# Nanobody mutations against an anti-sigma factor antagonist

The target is an anti-sigma factor antagonist from Geodermatophilaceae.

Target sequence: MLFAVARGAVNGLPVLRVRGELDLSTVPLLAAYVDDALAPGPRSLVIDLTDTAFLDSSGARHLVHTAKRAAEAGTALQVVCPRGNVPVRLIIDLLELQRLVPVVESATLTDGEVGS

Starting nanobody, numbered sequentially: QVQLVESGGGLVQPGGSLRLSCAASGFDFDSSPMNWVRQPPGKGLEWVSGIVGRTGYKTYADSVEGRFTIIRDNDKKMVYLQMTSLKTEDTAVYYCAKDDEVIAGKSGYAGPFDSEGQGTQVTVSS

Every structure here is a prediction, and every outcome is inferred from those predictions rather than measured.

## Design 1: E101D/V102Y

E101D/V102Y ranks worse than the starting nanobody, which remains the reference. In the binder's CDR3 loop, one mutation shortens an acidic side chain and the other replaces a small branched one with an aromatic ring. Neither nanobody is placed reliably on the target, so contacts cannot explain the difference.

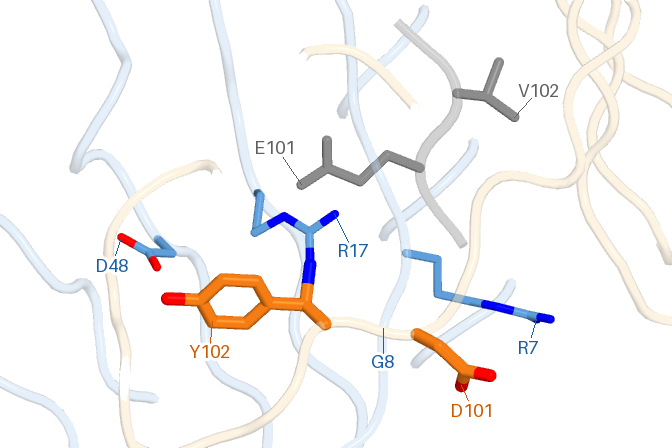
E101D/V102Y near target Arg7, Gly8, Arg17 and Asp48, with the old binder laid onto the new pose (old side chains gray, new ones orange, target residues blue). Here and below, any dashes link polar atoms that lie close in one sampled model; only those that persist from model to model count as bonds in the text.

## Design 2: V102I/A104M

V102I/A104M far outperforms the start in silico and becomes the reference. A defined interface appears, with the backbones of binder Ile102 and Met104 hydrogen-bonding to those of target Val5 and Phe3, as neighboring strands do. Ile102 also rests against target Leu29 and Tyr33, while Met104 reaches target Phe3, Thr26 and Leu29. Fuller coverage of this largely hydrophobic patch probably helps, though the comparison does not separate the mutations.

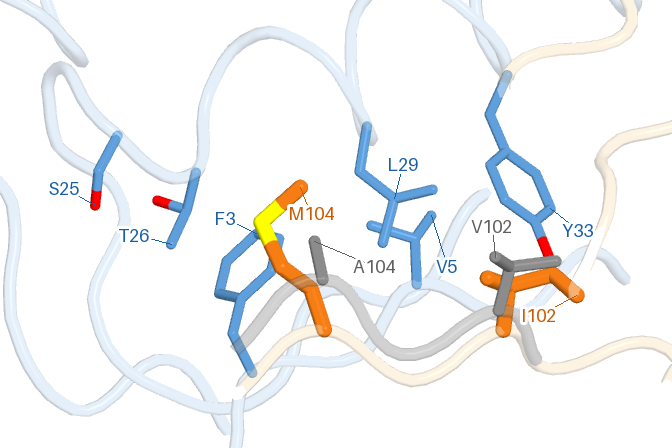
V102I/A104M with target Phe3, Val5, Thr26, Leu29 and Tyr33.

## Design 3: T55I/I102D

T55I/I102D is predicted to be very harmful. In the reference, Thr55 of the binder's CDR2 lies against target Ala32, Asp35 and Asp36 and hydrogen-bonds to Asp36. Isoleucine lacks its hydroxyl, while aspartate at binder position 102 would bring a charge into the hydrophobic patch. Either could explain why the model no longer finds a reliable placement.

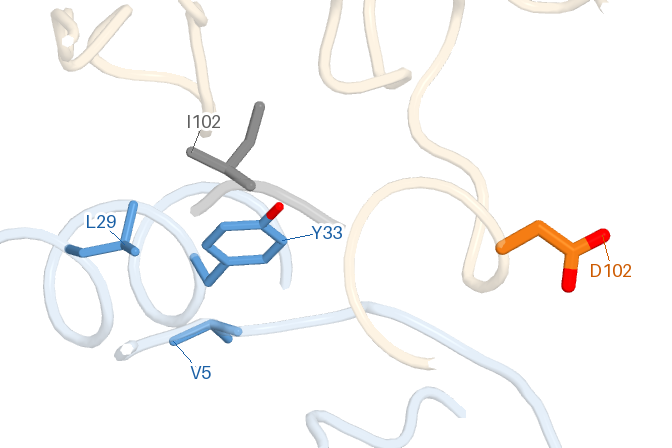
I102D laid onto the earlier design's pose, beside target Val5, Leu29 and Tyr33.

## Design 4: E101F

With E101F, the nanobody ranks far worse than the reference. Binder Glu101 contacts target Ala4 and Ala6 and forms a salt bridge with target Arg19. Phenylalanine leaves the whole pose uncertain, plausibly because it removes that charge pairing and adds a bulky ring.

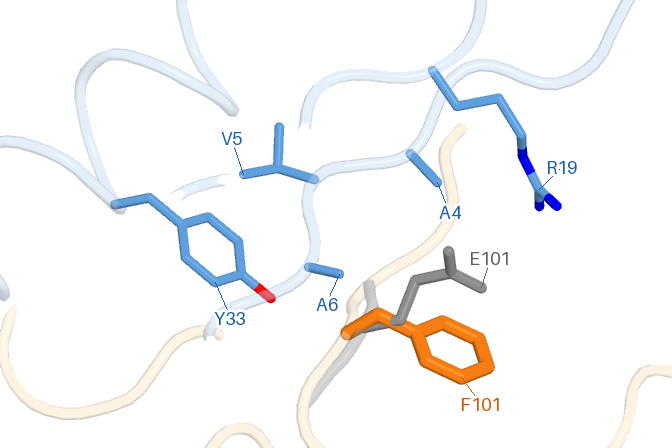
E101F with target Ala4, Ala6 and Arg19.

## Design 5: G53E/D100S

G53E/D100S underperforms heavily in silico. In the reference, the backbone of binder Gly53 hydrogen-bonds to target Asp36, and binder Asp100 holds target Arg7 through both backbone pairing and a salt bridge. Glutamate would set one acid beside another, and serine cannot supply the salt bridge. Both may contribute to the loss of a defined binding mode.

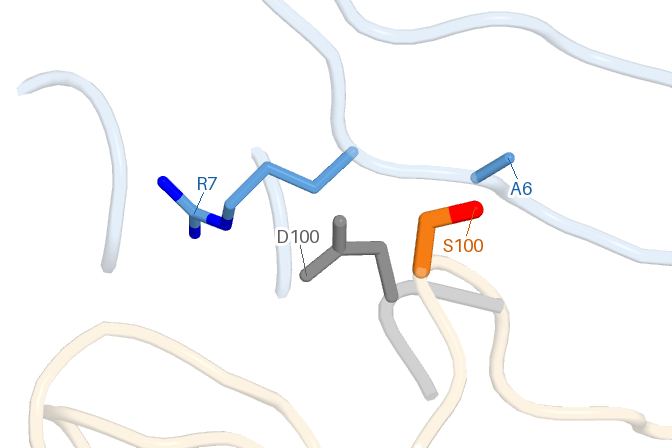
D100S beside target Ala6 and Arg7.

## Design 6: D100K

The charge reversal D100K ranks far worse. Binder Lys100 only grazes target Arg7 and Tyr33, giving up the salt bridge and backbone hydrogen bonds that aspartate makes. The nanobody shifts, and its Ser32 loses a hydrogen bond to target Arg7. Repulsion between lysine and arginine is a likely cause.

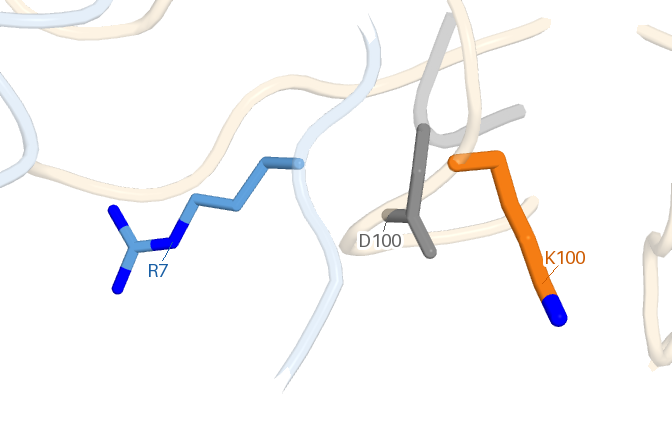
D100K beside target Arg7.

## Design 7: R54H/I102L

R54H/I102L underperforms the reference in silico. Binder His54 keeps the backbone hydrogen bond to target Asp36 and adds packing against it. Binder Leu102 retains isoleucine's interactions with target Val5, Leu29 and Tyr33. The contacts therefore do not explain the decline.

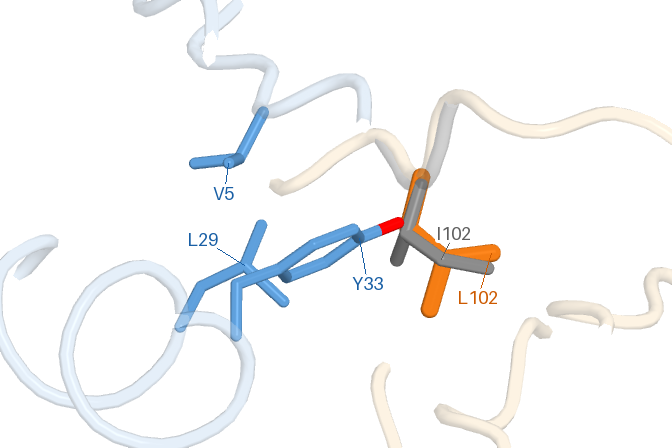
I102L with target Val5, Leu29 and Tyr33.

## Design 8: R54W/T55K

The predictions mark R54W/T55K as very harmful. Binder Arg54 and Thr55 both hydrogen-bond to target Asp36 in the reference, whereas this variant has no dependable placement. Lysine might seem a natural partner for an acidic patch, but losing threonine's compact fit, or adding tryptophan's bulk next door, may outweigh any attraction.

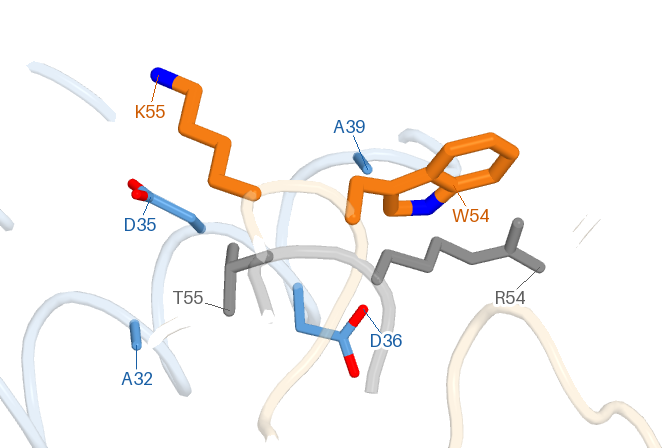
R54W/T55K with target Ala32, Asp35, Asp36 and Ala39.

## Design 9: Y57W/I103M

Y57W/I103M ranks worse than the reference. Like tyrosine, binder Trp57 covers target Pro28, Leu29 and Ala32, and binder Met103 meets target Leu2 as isoleucine does. With the same partners before and after, the contacts offer no clear reason.

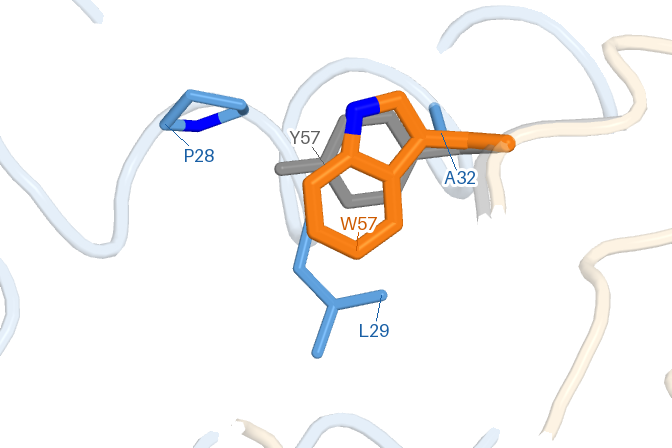
Y57W with target Pro28, Leu29 and Ala32.

## Design 10: D100E/I103P

D100E/I103P is predicted to be helpful, and both mutations enter the reference. Binder Glu100 preserves the salt bridge to target Arg7 and the backbone hydrogen bonds to target Arg7 and Tyr33. Binder Pro103 still contacts target Leu2, now joined by binder Tyr109, although binder Ser32 loses its hydrogen bond to Arg7 and binder Pro33 its packing there. Proline may stiffen the loop usefully, or glutamate's reach may suit the salt bridge; neither is tested alone.

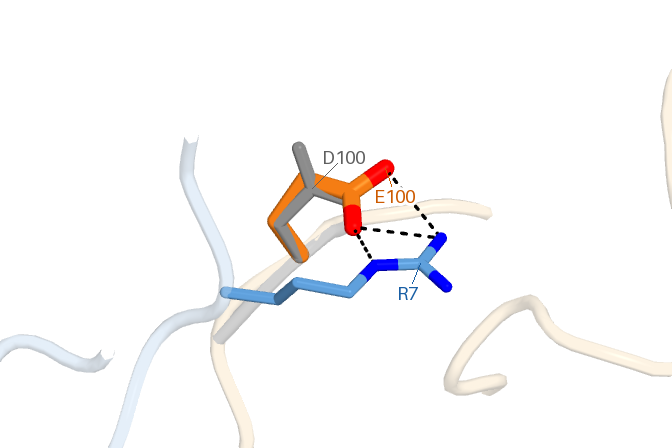
D100E beside target Arg7.

## Design 11: R54V/Y57M

Against the new reference, R54V/Y57M ranks far worse. Binder Val54 keeps its backbone bond to target Asp36 and adds packing, and binder Met57 retains tyrosine's partners. The losses appear elsewhere: target Arg7 loses a hydrogen bond with binder Ser31 and its salt bridge with binder Glu100, while binder Tyr109 leaves target Leu2. This suggests that CDR2 mutations can disturb the other loops.

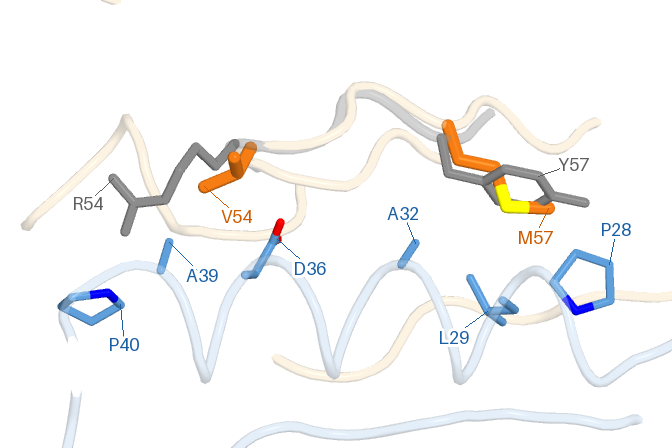
R54V/Y57M with target Pro28, Leu29, Ala32 and Asp36.

## Design 12: S32N

S32N underperforms by a wide margin in silico. Serine and asparagine at this binder CDR1 position both make only glancing contact with target Arg7, yet binder Glu100 now loses its packing and salt bridge with that arginine. The larger side chain may disrupt the pairing indirectly.

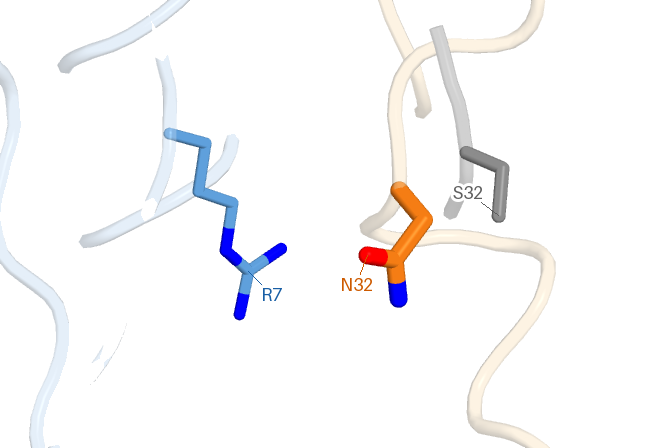
S32N beside target Arg7.

## Design 13: I102V

I102V, which restores the starting residue, ranks better and is carried forward in the reference. Binder Val102 keeps the backbone bonds to target Val5 and Tyr33 and still nestles against target Leu29 and Tyr33, so the contacts do not explain the gain. Since isoleucine is dispensable here, A104M may have been the more important mutation in design 2, although the surrounding loop has since changed.

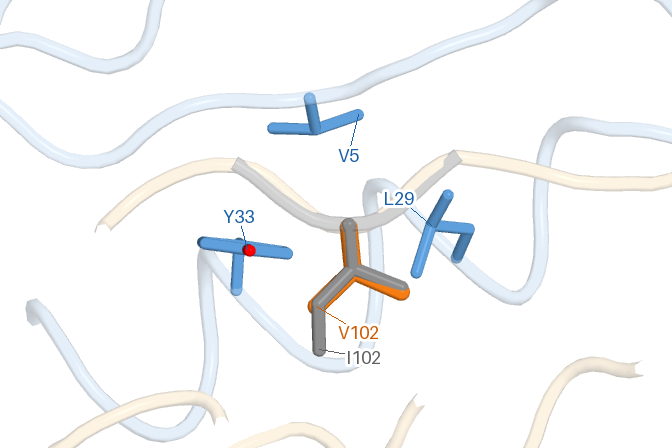
I102V with target Val5, Leu29 and Tyr33.

## Design 14: G53K

G53K is predicted to be very harmful. Binder Gly53 offers a backbone hydrogen bond to target Asp36, but with lysine the model cannot settle on a pose, despite the complementary charge. Together with the glutamate in design 5, this suggests that the position needs glycine's small size or backbone freedom more than any charge.

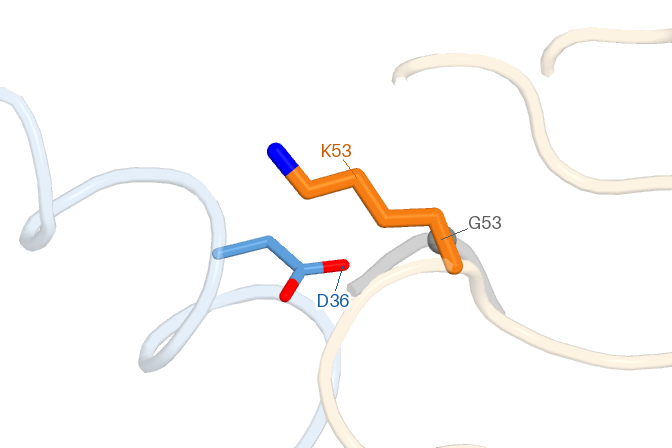
G53K beside target Asp36.

## Design 15: T55G

Removing a side chain with T55G makes the design rank far worse. Binder Gly55 has no consistent contact with the target, forfeiting threonine's packing along the helix and its hydrogen bonds to target Asp36. Binder Arg54 gains contacts with target Asp36 and Ala39, apparently without compensating. This single mutation isolates the value of Thr55.

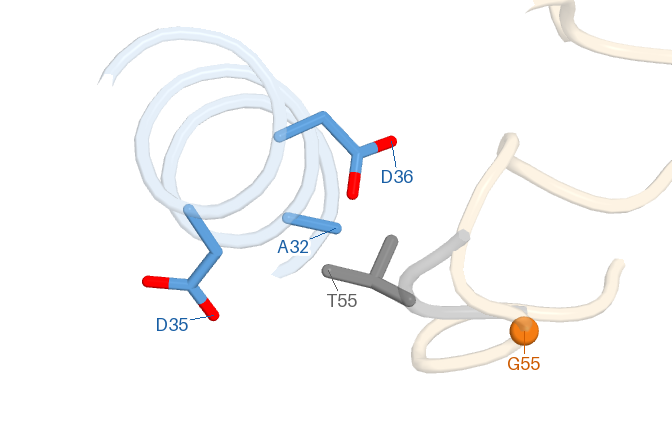
T55G with target Ala32, Asp35 and Asp36.

## Design 16: V102I/P103I

V102I/P103I underperforms the reference in silico. Binder Ile102 has the same partners as valine. Binder Ile103 rests against target Leu2, whereas proline in the reference only brushes target Leu2, Phe3, Ala4 and Leu29. These contacts do not account for the decline, but it agrees with the preference for valine in design 13 and leaves proline's own contribution unresolved.

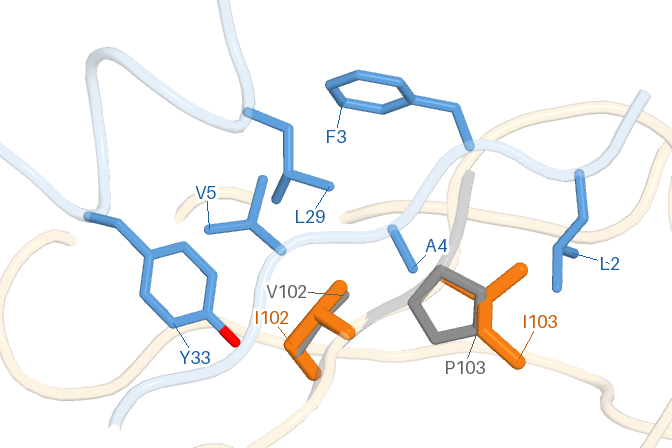
V102I/P103I with target Leu2, Phe3, Ala4, Val5, Leu29 and Tyr33.

## Design 17: Y57V/M104G

Y57V/M104G ranks far worse. Valine shrinks the binder side chain covering target Pro28, Leu29 and Ala32, and glycine removes the one reaching target Phe3, Thr26 and Leu29. No trustworthy pose remains, probably because so much hydrophobic packing around Leu29 is lost at once.

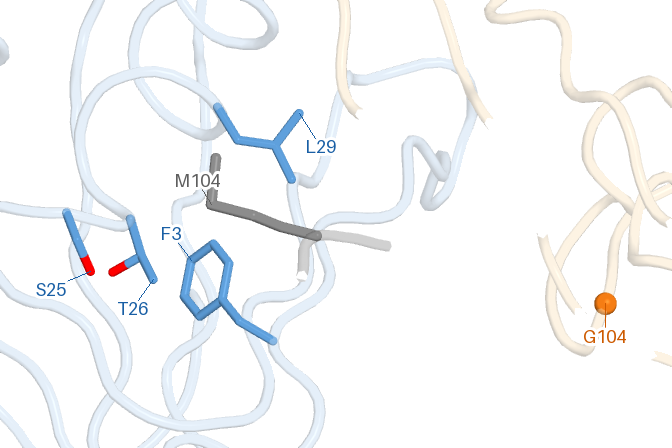
M104G laid onto the earlier design's pose, with target Phe3, Ser25, Thr26 and Leu29.

## Design 18: S31N/T59I

S31N/T59I is predicted to be very harmful. Binder Asn31 keeps the backbone bond to target Arg7 but lacks serine's side-chain bond. Binder Ile59 presses against target Leu29 and Tyr33, where threonine merely skims Leu29. The nanobody moves, costing its Thr55 the packing and side-chain bond with target Asp36, and its Glu100 the packing with target Arg7. The new hydrophobic contact seems not to offset these losses.

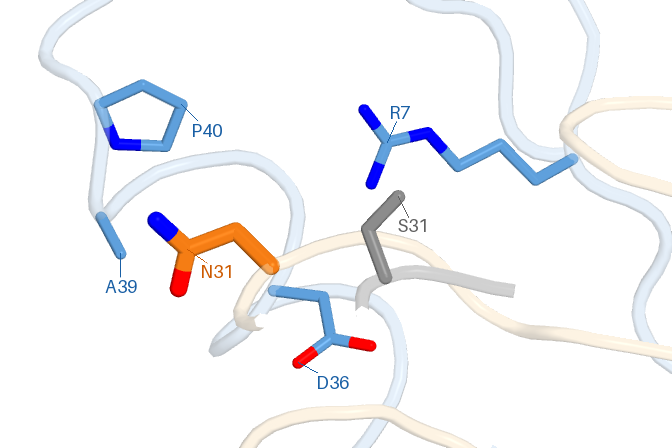
S31N with target Arg7, Asp36, Ala39 and Pro40.

## The final design: D100E/I103P/A104M

Design 13 is the best overall. It differs from the start by D100E/I103P/A104M, ranks far better, and has a confidently predicted interface.

Final sequence: QVQLVESGGGLVQPGGSLRLSCAASGFDFDSSPMNWVRQPPGKGLEWVSGIVGRTGYKTYADSVEGRFTIIRDNDKKMVYLQMTSLKTEDTAVYYCAKDEEVPMGKSGYAGPFDSEGQGTQVTVSS

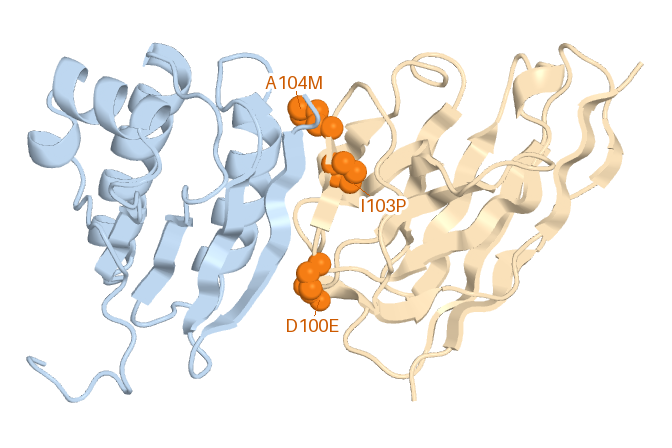
The whole final complex, with the target pale blue, the binder pale orange and the side chains that differ from the start as orange spheres.

## What this target wants from a binder

The predictions favor a CDR3 whose backbone pairs with the target strand at Phe3, Val5 and Arg7. Acidic binder residues at 100 and 101, both glutamate in the best design, meet target Arg7 and Arg19. Around target Leu29, the favored binder side chains are a compact valine at 102, a long hydrophobic methionine at 104 and a tyrosine at 57. Proline is accommodated at binder position 103 with little direct contact.

At target Asp36, the models favor backbone hydrogen bonds from binder positions 53 to 55, with glycine at 53 and threonine's hydroxyl at 55. Near target Arg7, they favor small serines at binder positions 31 and 32.

The changes to avoid, as computed, are removing the binder's acidic charges, enlarging its Gly53 or Ser32, replacing its Thr55, and stripping or charging its hydrophobic contacts, though that last caution rests on paired mutations. Added packing or a nearby opposite charge does not by itself improve predicted binding.